Scientist: The target is an alpha-ribazole phosphatase from Comamonadaceae: MKLWLVRHAQTDAAPGLCYGSADVGVPTEATLAVAHAMASRLPAGLALAHSPLRRCAELAQAIGKLRPDLATRADPRLAEMDFGAWEGQPWSSIARTEFDAWTCNFAEGIPGGHGESTACFMQRIGTAFDEWRASQQDAVWVTHAGVMRAVALLHRGVRRVDDAAQWPSAPIDYGACQLIECG

The starting design is a 92-residue minibinder: MSSEARRVFAEQMRRLGYDPADFAVADPDDEEAGEEALEIYEDLKARGELRVKSLPMGMRAVYGYSESRGIFVMVILDEDNNAIMVDLYRVR

The two are predicted to dock like this:
């Protein structure tokens, strides 16, 4: 069975900005371009779930207008990692000691003081992934690069990341569409 | 590294006042490119001297060595190839 993973289009956030839970926008034309590409590529009869963050919700809505056959729902488990007080700050402005405290305790470290640990991030995505596998139905998730990296790990049976170097680093372009096959 | 990562490295060298042509840039996709830079990187890593220990969230490093200046530079990129950290090491 198949899971299609779609990354939102390029945001209007300043280059190098840390954002996860921050609800940054995407130019409408960029969203429409990705929506047209996905509408032509996605097979019929998929259940579409999307992150509630507007960069994903707007893309899912645009896809749904082009493909009314796709049942669409918001799923908060598909949201990007919450970086707490780092949200909206340039990565370059984050103190090296804070960055290292997070990466050196990667599973349990709390980014930005009140963000989301990697363990919690993996757990909520893992729950959604397990639910999808149990459904035995093809699906599409309109989501974020961090979630797509988490799914890649879950697909390989990795549910906890203690070493930040284990985190997948291969590029995921804006508007990218990846396919995960199980079973 | 992609041509974008090399372009960003060169831009950072110019911002620091260096000629990018003075640097041999390490490229994991080309075994011969920047061989001395890779050796310096591995030595610094083994001695625990790198200022950034680990790179999460699709972040990557591109690095280069200037023999004429005796410096090694490590540029950290976010997942979208924006430079977010630049670390300079004197290695003479």
């Amino acid at each position: 069975m198949k899971l299609w993973l779609v990354r939102h289009a390029q945001t209007d956030a300043a280059p190098g900005l840390c954002y996860g839970s921050a609800d940054v926008g995407v130019p409408t034309e960029a969203t429409l371009a990705v929506a047209h590409a996905m509408a032509s590529r996605l097979p019929a009869g998929l259940a579409l779930a999307h992150s509630p963050l507007r960069r994903c919700a707007e893309l899912a809505q645009a896809i749904g207008k082009l493909r009314p056959d796709l049942a669409t729902r918001a799923d908060p488990r598909l949201a990007e990692m919450d970086f707490g007080a780092w949200e909206g700050q340039p990565w370059s402005s984050i103190a090296r000691t804070e960055f290292d405290a997070w990466t050196c305790n990667f599973a349990e470290g709390i980014p930005g003081g009140h963000g989301e640990s990697t363990a919690c991030f993996m757990q909520r995505i893992g729950t959604a992934f397990d639910e999808w596998r149990a459904s035995q139905q093809d699906a599409v998730w309109v989501t974020h690069a961090g979630v797509m990296r988490a799914v890649a790990l879950l697909h390989r049976g990795v549910r906890r990341v203690d070493d930040a170097a284990q985190w997948p680093s291969a590029p995921i372009d804006y508007g990218a569409c990846q396919l995960i096959e199980c079973g | 590294m992609s041509s974008e990562a090399r372009r960003v490295f060169a831009e950072q060298m110019r911002r620091l006042g260096y000629d990018p042509a003075d640097f041999a840039v390490a490229d994991p996709d080309d075994e011969e490119a920047g061989e001395e830079a890779l050796e310096i990187y591995e030595d610094l890593k083994a001695r625990g001297e790198l200022r950034v220990k680990s790179l999460p969230m699709g972040m990557r490093a591109v690095y280069g060595y200037s023999e004429s200046r005796g410096i090694f530079v490590m540029v950290i990129l976010d997942e979208d190839n924006n430079a977010i950290m630049v670390d300079l090491y004197r290695v003479r």

Where do they meet?

Colleague: The binder's Pro56, Met57 and Met59 lie against a largely aromatic target surface that includes Phe83, Trp91, Phe99, Trp102, Phe106 and Trp167. A binder strand adds Ile84, Met85 and Asp87, the last forming a salt bridge with target Arg96. Binder Glu79 and Asp80 sit at a basic patch formed by target Arg7 and Arg149. All structures, and the effect of every replacement, are computed rather than measured.

Scientist: What does V52S+G58S+M85I+D87L do?

Colleague: It is predicted to destabilize the complex greatly, leaving no reliable pose. Leucine cannot keep binder Asp87's salt bridge, and serine may crowd the spot where binder Gly58 grazes target Arg149 and Trp167. No single replacement can be blamed. The starting design remains the template, the design on which variants are built.

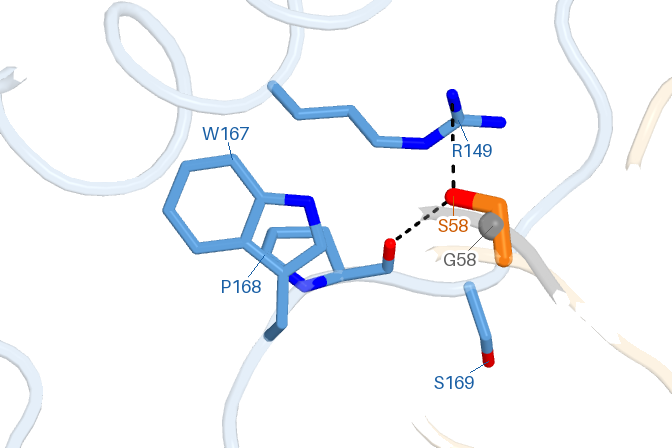
G58S is shown with the old residue in gray, the new in orange, and target Arg149, Trp167, Pro168 and Ser169 in blue. Here and below, any dashes link polar atoms that lie close in one sampled model; the text follows the consensus of the predictions, so the two can differ.

Scientist: And Y63L?

Colleague: Predicted binding is improved, and this becomes the template. Neither tyrosine nor leucine at this strand position touches the target consistently, so contacts don't explain the gain. Leucine may suit the binder's own fold better.

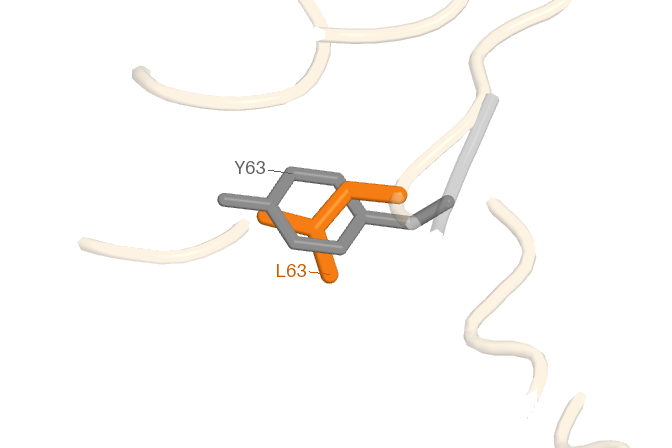
Y63L is shown with no target residue near enough to draw.

Scientist: How does G58R+D87R fare?

Colleague: It is computed to be highly unfavorable, and the binder cannot be placed with confidence. One arginine adds bulk where the loop had only glycine, and the other puts positive charge where an acid paired with target Arg96. Either could be responsible.

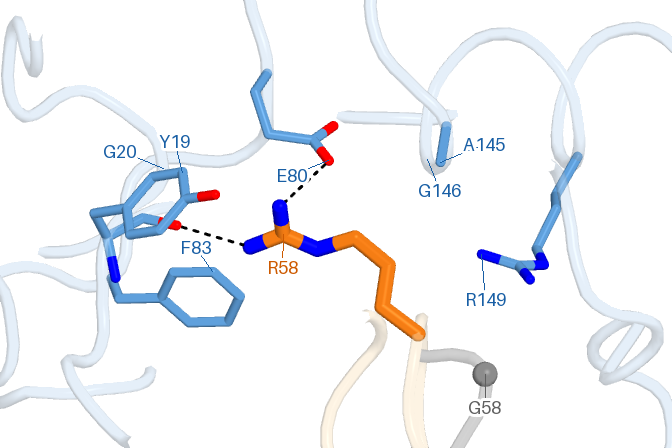
G58R appears among target residues including Phe83, Gly146 and Arg149.

Scientist: What about E79D+M85R+D87E+V91E?

Colleague: That variant is expected to reduce affinity. Binder Met85 rested against target Arg96 and Phe99, whereas arginine there brings a like charge near Arg96, plausibly repelling it. The shorter binder Asp79 keeps target Arg149 but loses Arg7. Binder Glu87 preserves its salt bridge, and position 91 stays off the interface.

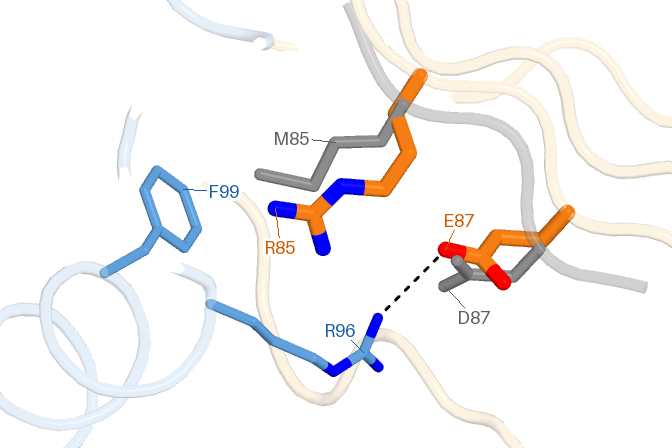
M85R and D87E are drawn with target Arg96 and Phe99.

Scientist: What happens with M57I?

Colleague: Predicted binding is reduced. In this loop, isoleucine keeps target Phe83, Trp102 and Trp167 and gains Trp91, but loses Met81 and Phe106. Methionine's flexible, unbranched chain probably fits the pocket better.

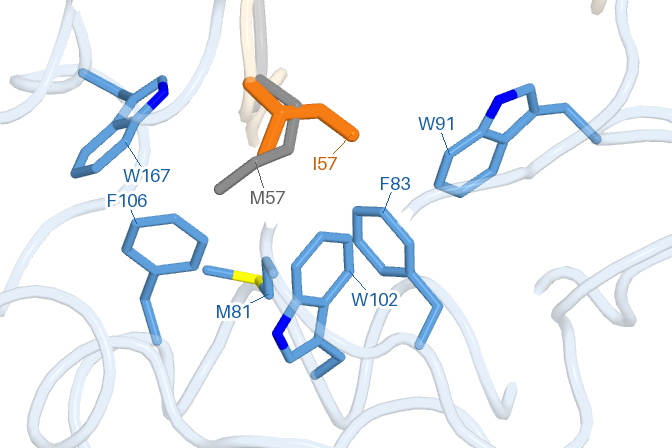
M57I is shown with target Met81, Phe83, Trp91, Trp102, Phe106 and Trp167.

Scientist: And A5P+M85F?

Colleague: The pair is predicted to stabilize the complex, and both join Y63L in the template. Binder Phe85 touches target Arg96 and Phe99 as methionine did, and a ring may suit those flat groups better. Binder Arg51 gains a salt bridge to target Asp100 and lies against Arg96 despite their like charges, while binder Glu79 and Asp80 each lose a salt bridge. Binder Pro5 makes no lasting target contact, but its contribution cannot be separated.

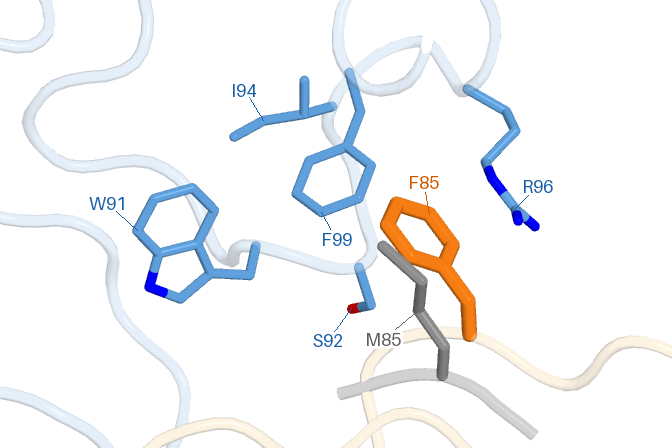
M85F appears with target residues including Trp91, Arg96 and Phe99.

Scientist: What comes of R51E+D87E?

Colleague: It is predicted to be harmful. Binder Glu51 loses the bridge to target Asp100 and only brushes Arg96, while binder Glu87 keeps its pairing. Binder Met57 also slips away from target Met81 and Trp167. The charge reversal is a plausible cause, though it is not isolated.

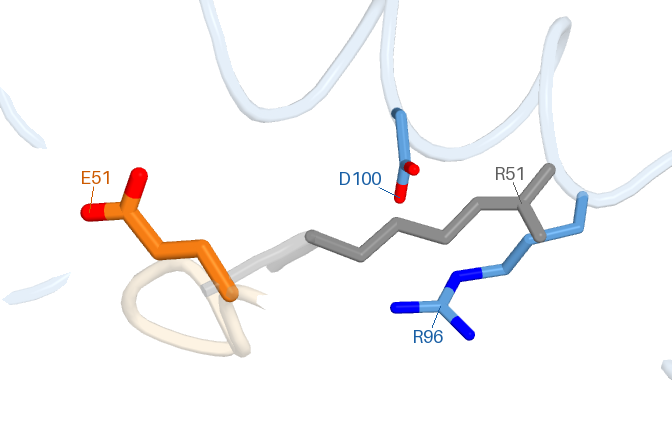
R51E is drawn beside target Arg96 and Asp100.

Scientist: How about M57E+E79G+I84L+F85I?

Colleague: Predicted binding is sharply reduced, with no dependable pose. Burying glutamate in the hydrophobic pocket that held binder Met57 is probably costly. Glycine also removes the acid that paired with target Arg7, and the strand replacements reshape side chains that met target Trp91, Arg96 and Phe99.

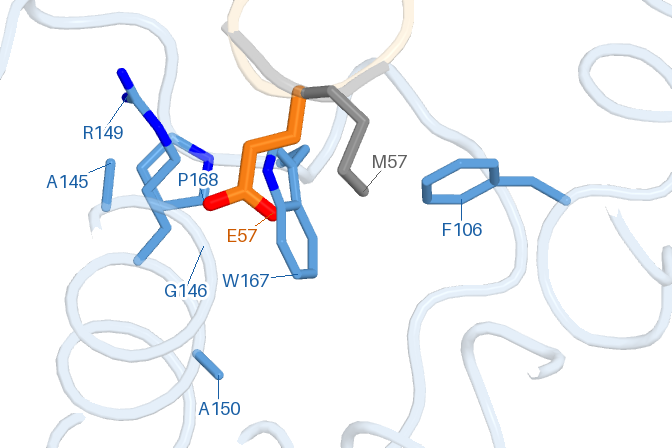
M57E, laid onto the earlier design's pose, is shown with target residues including Phe106, Arg149 and Trp167.

Scientist: What does V52E+S68E do?

Colleague: Predicted binding is essentially unchanged, so the template stays. Binder Val52 only grazed target Arg96. Glutamate there meets target Phe99 and hydrogen-bonds to Thr103, but approaches the like-charged Asp100, so the effects may cancel. Binder position 68 has no consistent contact either way.

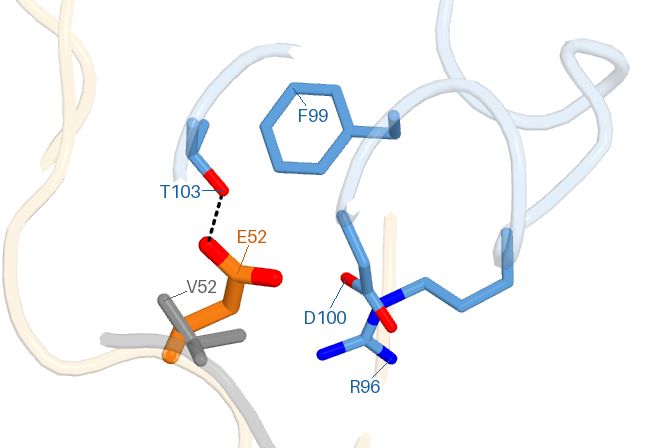
V52E appears with target Arg96, Phe99, Asp100 and Thr103.

Scientist: And S54Y?

Colleague: This is computed to be unfavorable. Serine in this loop touched target Ala164, and tyrosine adds Thr103 and Cys104. However, binder Arg51 loses its hold on target Arg96 and Asp100, suggesting that the larger ring shifts the loop at its neighbor's expense.

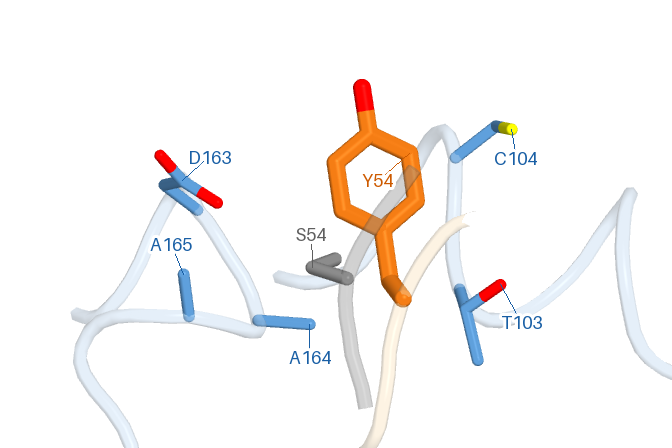
S54Y is shown with target Thr103, Cys104, Asp163, Ala164 and Ala165.

Scientist: What about K53V+D87E?

Colleague: Affinity is expected to fall. Binder Lys53 lay against target Cys104, whereas valine merely skims Arg96 and Phe99. Binder Glu87 again keeps its salt bridge. Still, all three variants carrying D87E fare worse, so the longer acid may have a cost of its own.

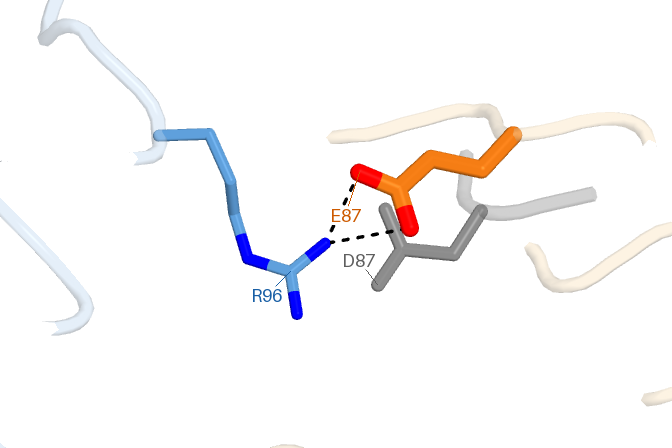
D87E is drawn with target Arg96.

Scientist: How does M57W+D80Y turn out?

Colleague: It is predicted to destabilize the complex. Tryptophan keeps methionine's partners and also reaches target Glu80, Phe106, Phe121 and Gly146. Binder Tyr80 retains target Tyr174 and adds a hydrogen bond to Arg7, while binder Glu79 loses its bond to Tyr174. The extra contacts may reflect crowding more than good fit.

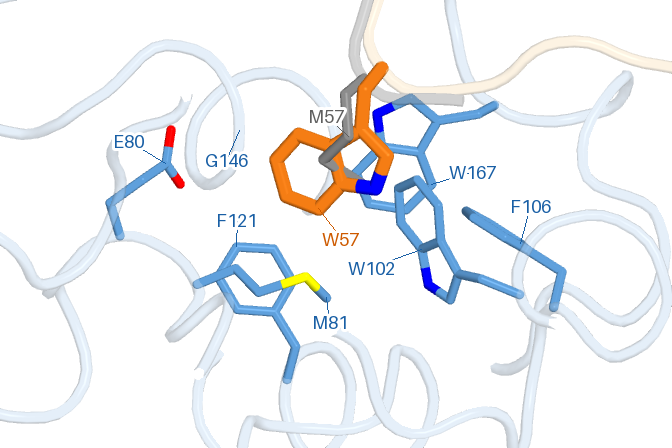
M57W appears among target residues including Met81, Trp102, Phe121 and Trp167.

Scientist: And K53E+N82R?

Colleague: Together they are predicted to be harmful. Binder Glu53 gives up lysine's contact with target Cys104. Binder Asn82 nestled against target Pro15 and Gly16, but arginine keeps only Pro15. Either loss could matter, as could binder Asp80's looser contact with target Tyr174.

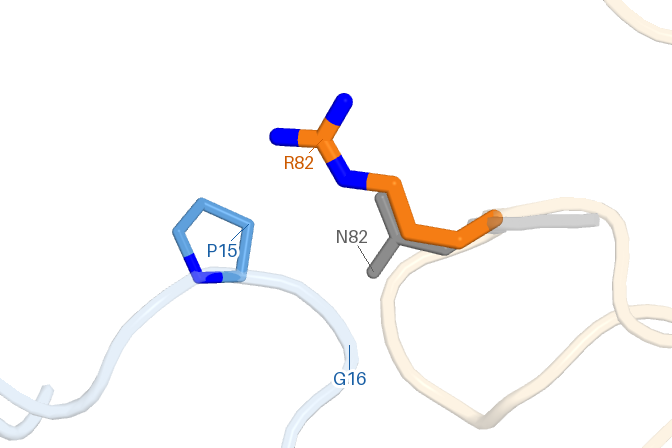
N82R is shown beside target Pro15 and Gly16.

Scientist: What happens with E79I+N82M+I84P+F85T?

Colleague: It is expected to reduce affinity greatly, and no trustworthy pose emerges. The binder loop loses the polar side chains that met target Arg7, Pro15 and Gly16, and the strand loses the large hydrophobic ones that covered target Trp91 and Phe99. Proline may also distort that strand.

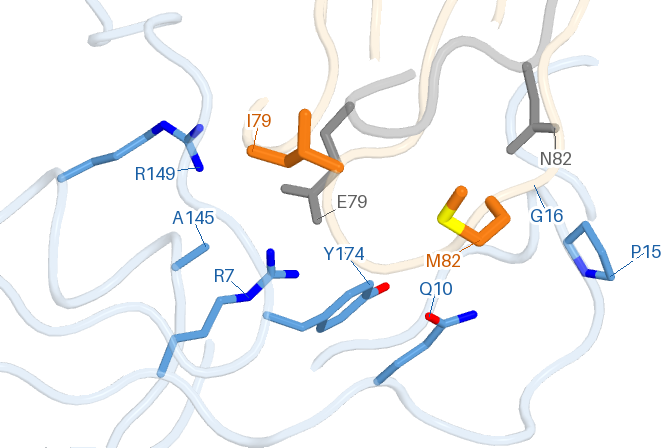
E79I and N82M appear with target residues including Arg7, Pro15, Gly16 and Tyr174.

Scientist: How about S2L+A21E+S54G+A61S?

Colleague: This variant is computed to be favorable and becomes the template. Binder positions 2, 21 and 61 make no regular target contact before or after. Binder Ser54 rested on target Ala164, while glycine only brushes it, Thr103 and Ala165. Glycine might let the loop relax, but the contacts don't explain the gain, and no replacement is isolated.

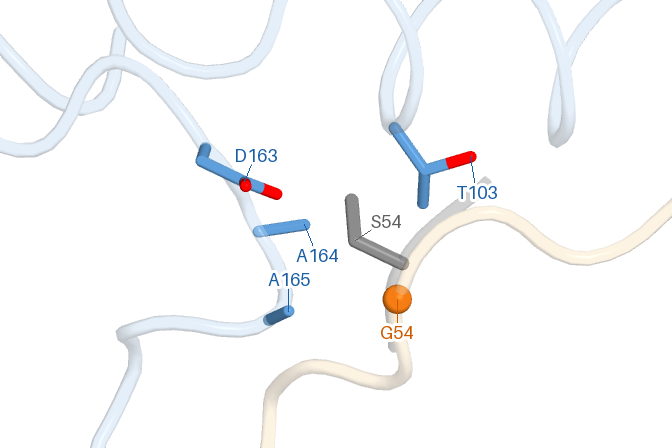
S54G is drawn with target Thr103, Asp163, Ala164 and Ala165.

Scientist: Which design is best overall?

Colleague: The one carrying S2L+A5P+A21E+S54G+A61S+Y63L+M85F. Its predicted binding is much improved over the start, and its interface is modelled with confidence. Its sequence is: MLSEPRRVFAEQMRRLGYDPEDFAVADPDDEEAGEEALEIYEDLKARGELRVKGLPMGMRSVLGYSESRGIFVMVILDEDNNAIFVDLYRVR

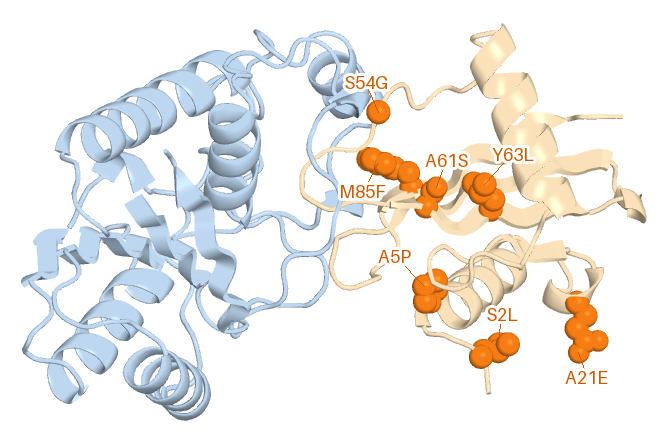
The whole final complex shows the target in pale blue, the binder in pale orange, and side chains that differ from the start as orange spheres.

Scientist: So what does this target want from a binder?

Colleague: The predictions favor a well-fitted hydrophobic center: binder Met57 among target Met81, Phe83, Trp102 and Trp167, flanked by binder Pro56 and Met59, with binder Ile84 on target Trp91 and binder Phe85 against target Arg96 and Phe99.

Around it they favor complementary charges, with binder Arg51, Glu79 and Asp87 facing target Asp100, Arg7 and Arg96, respectively. The binder's compact, polar Asp80 and Asn82 meet target Tyr174 and Pro15, and its positions 54 and 58 stay small.

They disfavor isoleucine at binder position 57 and tyrosine at 54. Judging only from combined replacements, they also argue against charge or extra bulk at 57, positive charge at 85 or 87, and giving up binder Lys53. Added contacts alone do not ensure better predicted binding, while a replacement away from the interface can improve it.